The starting design was a 65-residue minibinder of three helices, modelled against an archaeal PepSY domain-containing protein.

Target sequence: MKFKEIYEKIQQSKIFKDFIEKNPEAEFCAGFFVMDFLSNDNKSSVDYKVGEKIFTFDLTKDDDVLIKEDRLMDIPDVPKLTKIKPEVKIELDELKSIAGVQALDHGISAKMHKIIAVLQNYEGKQAWNLTCVFDQLIILHIIIDSETGEILKYERRSMMDLIRKK

Starting binder: MEELEEILKKRIEYIEAIFSEYFGDEGSEILEEILSYARYITLDKFEAYVDVAEDLAEELLELFQ

Predicted structure:
């Protein structure tokens, strides 16, 4: 559940060790996590950059490690992936509570059923980019400094009042 | 992963049609905003944001059955 534990399992795998031996210049550039509180069908992966190539290491439910070469989305005005450190002070298992407090502070009592959490560089800081999905057509987009816990961005989309159907 | 890309494009078109029906002209903007939360990611990971938008679209359909 913690990022530290997930990263350590990937790092200790033969697939990862073989990858680093062949690519000693590889740089850690992102972590990707889906926490589904309804289904418990969670996802965990880390990304390494080698030149212009991205390699994703998935940690399976059975603690197997899978590698694949990934392709970046062609998104306009997207800065390139930059190196981040494989350490956080705000841990992955704290994110639901932190997002829940933000929701309550802004008057949201709906149940949260999913978080997409991306560990990445955000404007020169290592941050958790959270997409928090609630019942009642509510989404929170929250960016949290992974070192300090500072809320760098907060956006609420409450869509029930936007419905225009007759 | 050209097949995945084509599948995601078709799913997005489906979602956009539902968002336009229920949110009107703002539907495309709402969808684009949700998908924009996916900063600097690969195609497989982008799918998770399409899943979020699709779950919302399905919730809209259920509310008005």
């Amino acid at each position: 559940m913690k990022f530290k534990e997930i990263y350590e399992k990937i790092q200790q795998s033969k697939i990862f060790k073989d990858f680093i031996e062949k690519n000693p210049e590889a740089e850690f550039c992102a972590g990707f996590f889906v926490m589904d509180f309804l289904s418990n069908d969670n996802k965990s992966s880390v990304d390494y950059k080698v030149g212009e190539k991205i390699f994703t290491f998935d940690l399976t439910k059975d603690d197997d490690v899978l590698i694949k070469e990934d392709r970046l989305m062609d998104i306009p005005d997207v800065p390139k992936l930059t190196k981040i450190k494989p350490e956080v002070k705000i841990e992955l298992d704290e994110l639901k509570s932190i997002a829940g407090v933000q929701a309550l502070d802004h008057g949201i009592s709906a149940k949260m059923h999913k978080i997409i959490a991306v560990l990445q560089n955000y404007e020169g800081k290592q941050a958790w980019n959270l997409t928090c999905v609630f019942d009642q057509l509510i989404i929170l987009h929250i960016i949290i400094d992974s070192e300090t816990g500072e809320i760098l961005k907060y956006e609420r989309r409450s869509m029930m009042d936007l419905i225009r159907k007759k | 992963m050209e097949e995945l890309e084509e599948i995601l494009k078709k799913r997005i078109e489906y979602i956009e049609a539902i968002f336009s029906e229920y949110f009107g002209d703002e539907g495309s903007e709402i969808l684009e905003e949700i998908l924009s939360y996916a900063r600097y990611i690969t195609l497989d990971k982008f799918e998770a944001y399409v899943d979020v938008a699709e779950d919302l679209a399905e919730e809209l359909l259920e509310l008005f059955q």

All structures and binding effects described here came from a structure prediction model, and none was measured in the laboratory.

The binder's third helix lay across the target's strands, with Lys45, Tyr49 and Val52 resting on target Phe32, Ile116 and Val133, respectively. Just ahead of these, binder Ile41 and Leu43 formed main-chain hydrogen bonds with a target loop at Met73 and Arg71. Helix 2 set Ile34 and Tyr37 against target Ile139, while Phe23, Ile30, Leu56 and Leu60, drawn from all three helices, gathered around a hydrophobic stretch near the target's C-terminus containing Met159, Leu162 and Ile163.

The first trial combined Glu5His in helix 1 with Ile30Glu in helix 2, and predicted affinity was about the same. His5 gave up a salt bridge to target Arg71. Glu30 gained one to target Arg157 while staying against Met159 and reaching Leu162, presumably through its methylene groups. Loss and gain may have cancelled, and the starting design remained the parent.

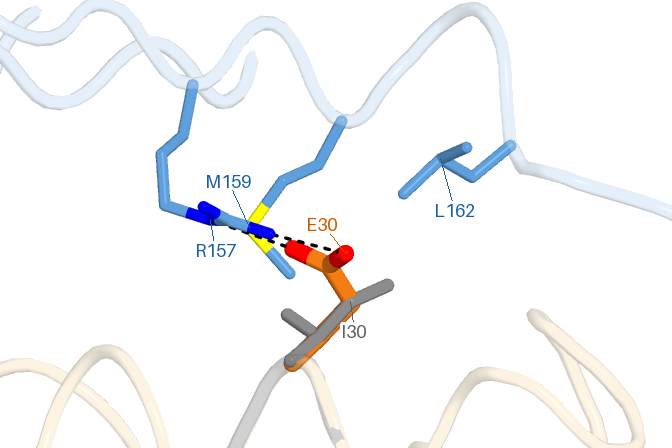
Ile30Glu beside target Arg157, Met159 and Leu162, with the old side chain gray, the new one orange and target residues blue. Only one of the repeated predictions is pictured each time, with dashes for its possible hydrogen bonds; a bond that most other predictions lack is treated as absent in the text.

Arg39Tyr, in the loop between helices 2 and 3, left predicted binding essentially unchanged. The tyrosine still leaned on target Tyr122, but the backbone hydrogen bond to target Gln120 was gone, apparently at little net cost. The mutation was not kept.

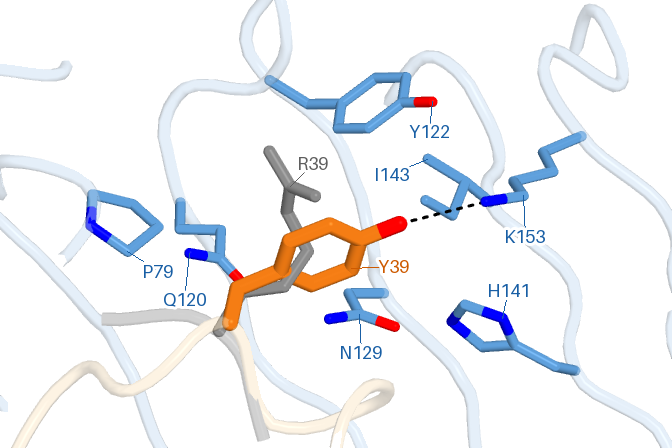
Arg39Tyr among target residues including Gln120, Tyr122 and Asn129.

Pairing Tyr22His in helix 1 with Arg39Asn was expected neither to help nor to hurt. His22 exchanged contacts with target Arg164 and Lys165 for a backbone hydrogen bond to Lys166. Asn39 held the bond to target Gln120 and let go of Tyr122, the reverse of the preceding trial, so neither contact looked indispensable by itself. The parent stood.

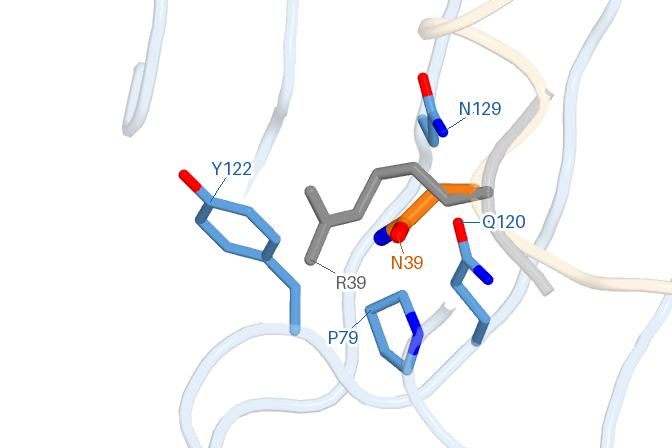
Arg39Asn with target Pro79, Gln120, Tyr122 and Asn129.

Tyr22His came next with Glu2Lys, also in helix 1, and predicted affinity again matched the parent's. Neither new residue held a steady contact, and binder Glu21 lost its salt bridge to target Lys165. New packing of binder Phe19 on target Met159, and of Glu26 and Ile30 on target Leu162, may have compensated. Both mutations were dropped.

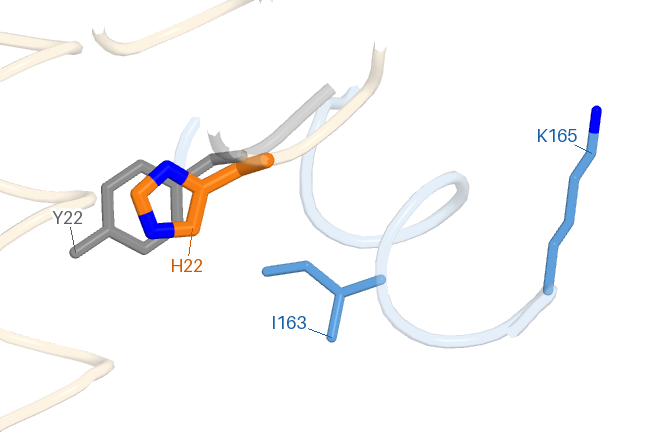
Tyr22His near target Ile163 and Lys165.

The loop mutations Tyr40Glu and Ile41Val were together predicted to improve binding. Glu40 stayed against target Pro79 and Leu81 but no longer reached Val78. Val41 only grazed the target, lacking the main-chain bond to Met73 in this model, while binder Thr42 picked up target Ile54. Smaller side chains may have let the loop settle differently, but the contacts offered no clear explanation, and neither mutation could be credited alone. This double mutant became the parent.

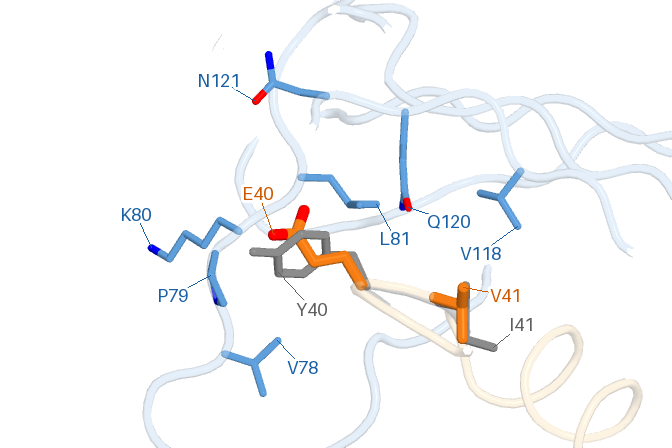
Tyr40Glu and Ile41Val with target residues including Val78, Pro79, Leu81 and Val118.

With Tyr49Ser in helix 3, predicted affinity was far lower. The tyrosine had covered Ile116 on a target strand, whereas serine made no lasting contact. Binder Arg39 and Lys45 also lost hydrogen bonds to target Gln120 and Thr56, despite some new packing nearby. The large ring probably helped seat the helix on this hydrophobic surface, and it was retained.

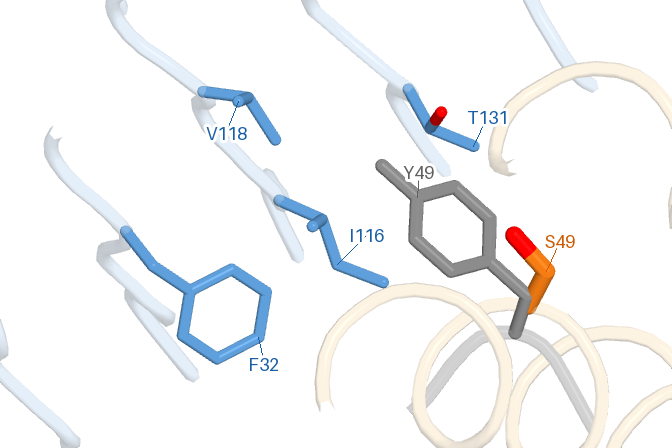
Tyr49Ser facing target Phe32, Ile116, Val118 and Thr131.

Lys45Tyr, one turn earlier in that helix, was expected to give a weaker binder. Lysine had touched target Phe32, formed salt bridges with Asp47 and Asp70, and hydrogen-bonded to Thr56. Tyrosine lay against Phe32, Ser45, Asp47 and Thr56 and hydrogen-bonded to Asp47, but the salt bridges went, as did the contact of binder Thr42 with target Ile54. A rigid ring may have fitted this largely polar site less well than a flexible chain. The parent was unchanged.

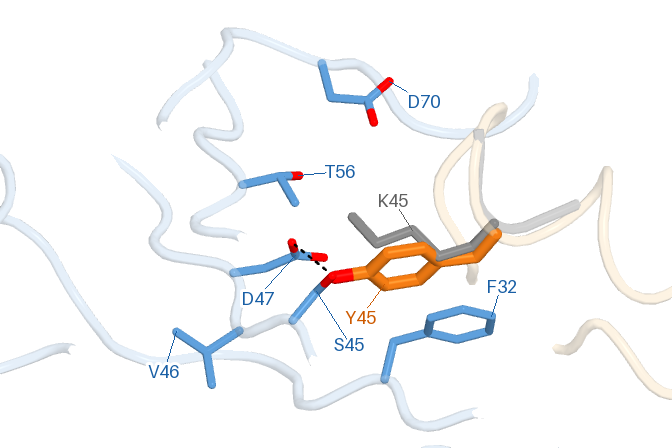
Lys45Tyr amid target residues including Phe32, Asp47, Thr56 and Asp70.

Phe23Tyr in helix 1, together with Arg39Gln, was predicted to impair binding. Tyr23 preserved the packing on target Met159, Leu162 and Ile163 and added a hydrogen bond to the Met159 backbone. Gln39 kept target Gln120 but lost the parent's contacts with Asn121 and Tyr122. A hydroxyl in a greasy patch could have been costly, although the two effects could not be separated. Neither went forward.

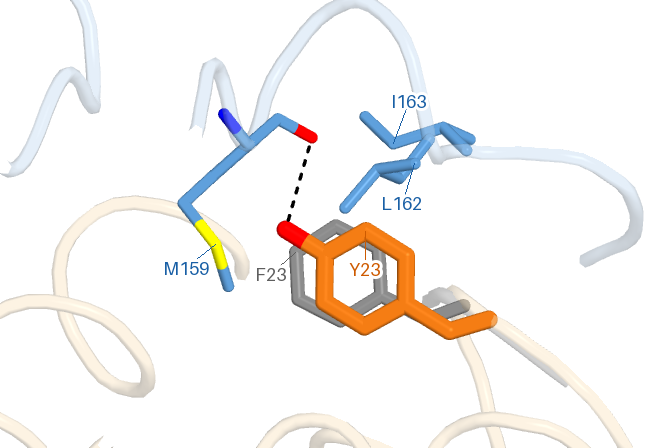
Phe23Tyr against target Met159, Leu162 and Ile163.

Phe23Asp, made alone, lowered predicted affinity. Where the ring had engaged three hydrophobic target side chains, aspartate merely brushed Leu162. Binder Phe19 and Tyr22 took up some of that surface, but the bonds from Tyr22 to target Arg164 and from Asp55 to target Lys114 disappeared. A short, charged group seemed a poor partner for this patch, and Phe23 stayed.

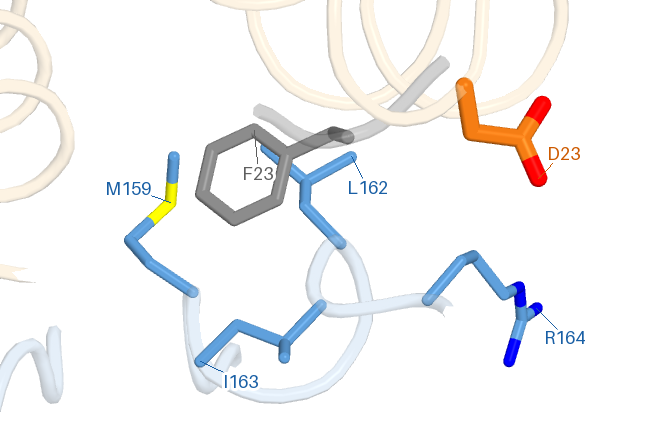
Phe23Asp with target Met159, Leu162, Ile163 and Arg164.

Leu43Met and Phe64Trp, at opposite ends of helix 3, made no real difference to predicted binding. Met43 reproduced leucine's main-chain bond to target Arg71 and its packing on Met73. Trp64 remained on target Ile163 and traded Lys166 for Lys165. Both sites appeared to accept another hydrophobic residue, but the pair was not adopted.

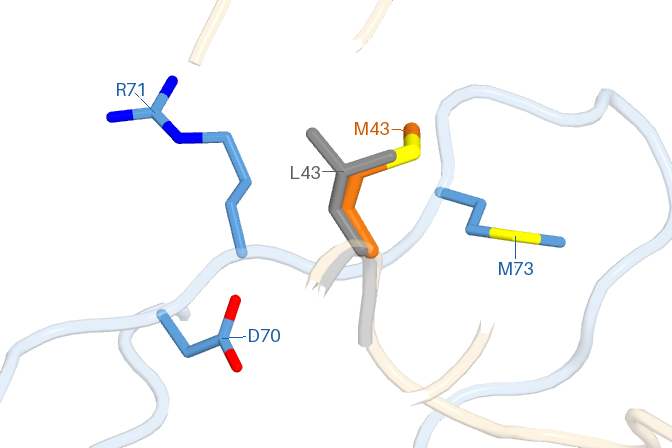
Leu43Met alongside target Asp70, Arg71 and Met73.

Back in the loop, Glu40Leu was expected to bind about as well as the parent. Leucine touched target Val78 and Pro79, where glutamate had touched Pro79 and Leu81. Since a nonpolar residue served equally well, the negative charge was probably not behind the earlier gain. Glu40 was kept.

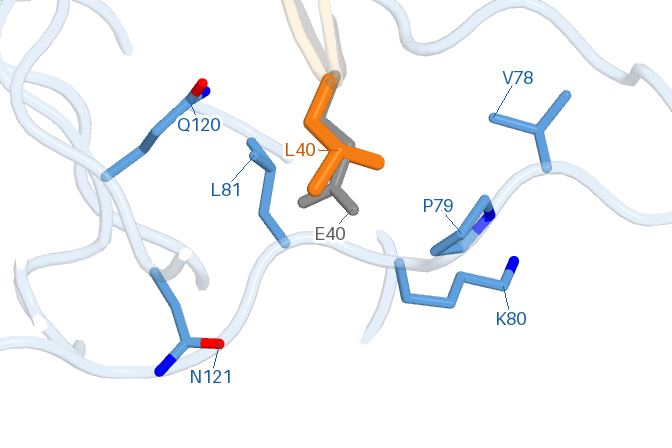
Glu40Leu near target residues including Val78, Pro79 and Leu81.

The charge reversal Glu59Lys in helix 3 had little effect on predicted affinity. Either side chain rested on target Leu137, suggesting that the aliphatic stem they share mattered more than the charge at its tip. The parent carried on as it was.

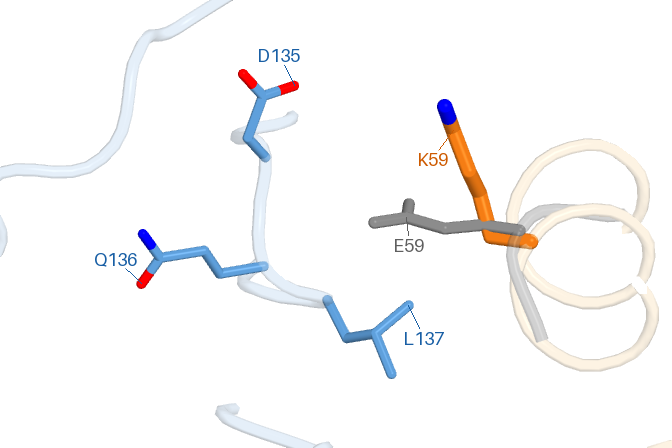
Glu59Lys next to target Asp135, Gln136 and Leu137.

Predicted binding also held level with Leu43Ile. Isoleucine maintained the main-chain bond to target Arg71 and the contact with Met73, and added some packing on Arg71. A bond between backbones needs no particular side chain, which may explain why leucine, methionine and isoleucine behaved alike. Leu43 remained.

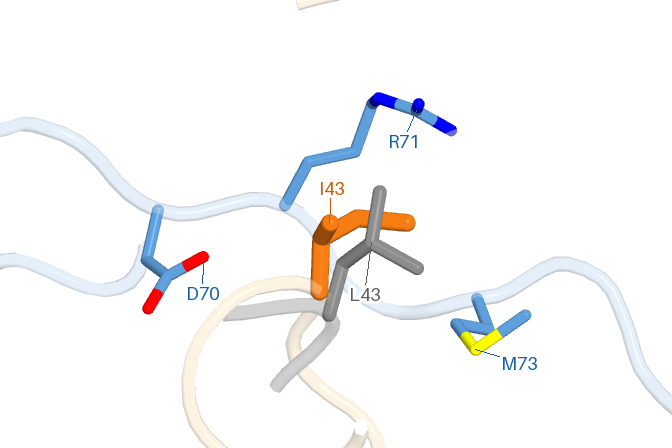
Leu43Ile beside target Asp70, Arg71 and Met73.

Glu21Thr in helix 1 and Asp44Asn in helix 3 were jointly predicted to be neutral. Thr21 lost a glancing contact with target Lys165. Asn44 gave up the salt bridge to target Lys68, but replaced a like-charge approach to Asp70 with hydrogen bonds. Elsewhere, binder Met1 gained contacts while Tyr22 and Leu60 lost some. The exchanges may have balanced, and neither mutation was retained.

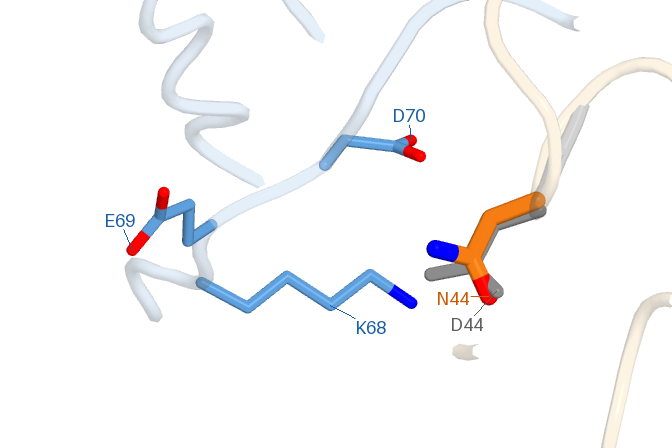
Asp44Asn opposite target Lys68, Glu69 and Asp70.

For Asp55His, midway along helix 3, expected affinity was much the same. A salt bridge to target Lys114 gave way to packing on neighbouring His113, so that ion pair seemed replaceable. The parent kept its aspartate.

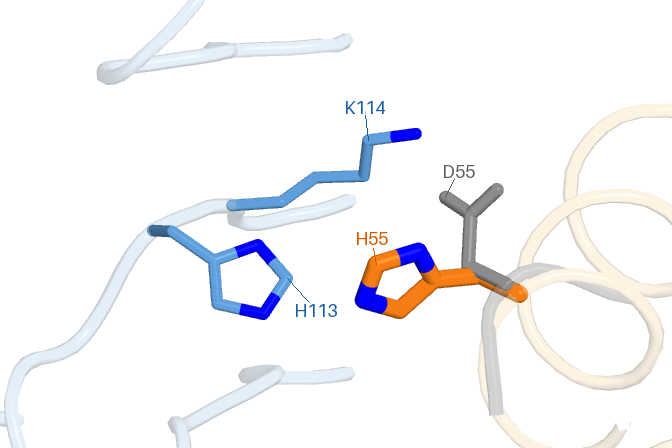
Asp55His with target His113 and Lys114.

Combining Tyr22Glu with Arg39His did not appreciably shift predicted affinity. Glu22 swapped the main-chain bond to target Arg164 for a backbone hydrogen bond and a salt bridge to Lys166. His39 held target Gln120 but released Asn121 and Tyr122. The target's basic tail apparently offered alternative partners to the binder, and the parent was left in place.

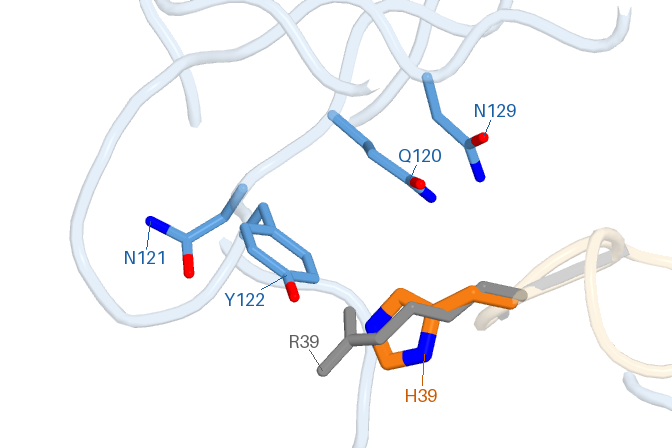
Arg39His among target Gln120, Asn121, Tyr122 and Asn129.

Arg39Lys in the loop and Phe46Gln in helix 3 were together expected to reduce affinity sharply. The variant could not be placed reliably on the target, so its contacts were unknown. In the parent, Phe46 had lain against target Met73. Because position 39 had tolerated several substitutions, loss of that aromatic ring was the likelier cause, though no trial isolated it. The pair was discarded.

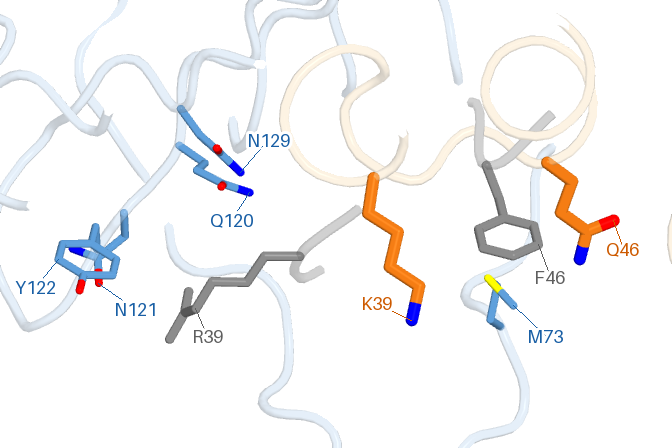
Arg39Lys and Phe46Gln, overlaid on the parent's pose, with target residues including Met73, Gln120 and Tyr122.

Lys45Glu, a charge reversal in helix 3, was expected to enhance affinity. Glutamate stayed on target Phe32, and binder Ala48 joined it there, but the salt bridges to target Asp47 and Asp70 and the hydrogen bond to Thr56 were lost, leaving a like charge near Asp47. These contacts did not account for the gain, particularly as Ala48 had also reached Phe32 in the Lys45Tyr variant. The result did suggest that lysine's salt bridges were dispensable. This design became the parent.

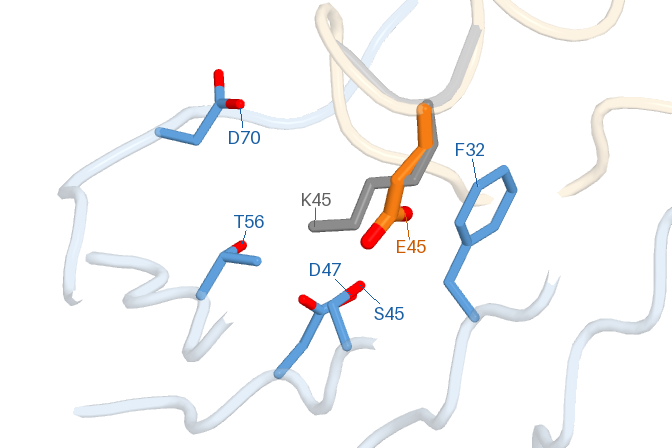
Lys45Glu with target Phe32, Ser45, Asp47, Thr56 and Asp70.

Leu56Ile, further along helix 3, gave a predicted affinity close to that of the new parent. The isomer kept target Ile139 and Met159 and lost Leu137, which apparently left enough hydrophobic contact. It was not taken up.

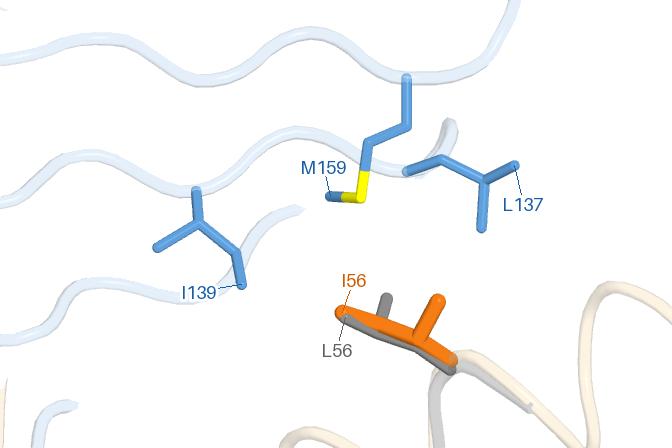
Leu56Ile against target Leu137, Ile139 and Met159.

The best design overall carried Tyr40Glu, Ile41Val and Lys45Glu and was expected to be a stronger binder than the starting design. Its interface was modelled with confidence and included a main-chain bond from Val41 to target Met73, like the one Ile41 had made.

Final binder: MEELEEILKKRIEYIEAIFSEYFGDEGSEILEEILSYAREVTLDEFEAYVDVAEDLAEELLELFQ

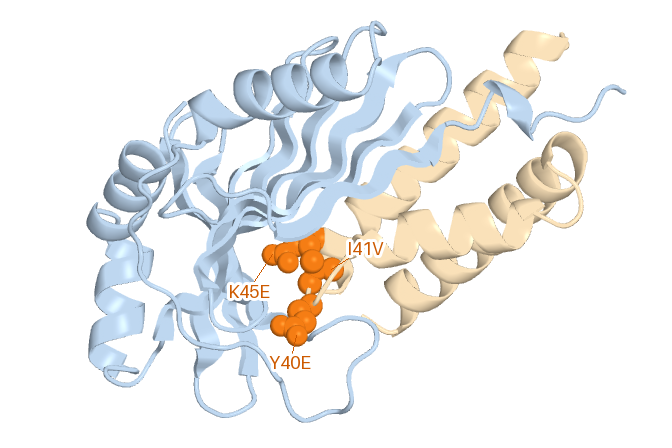
The final complex, with the target pale blue, the binder pale orange and side chains that differ from the start as orange spheres.

Taken together, the predictions favored a binder that covered the target's hydrophobic surfaces with large nonpolar groups. The clearest cases were Tyr49 on target Ile116 and Phe23 on target Met159, Leu162 and Ile163, with Phe46 on target Met73 a probable third. Shrinking these aromatic residues or making them more polar was the main thing to avoid. Binder positions 43 and 56 accepted similar aliphatic side chains, with the backbone at 43 pairing with target Arg71. Binder Ile34, Tyr37 and Val52 also sat on the target's strands but were never varied.

At binder position 45, the predictions preferred glutamate to lysine, and lysine to tyrosine, despite the acidic target residues nearby. In the loop they favored the smaller pair Glu40 and Val41, with leucine doing as well at 40. Binder positions 22, 39, 55 and 59 tolerated quite different side chains, and adding or preserving salt bridges was a poor guide to predicted affinity for this target.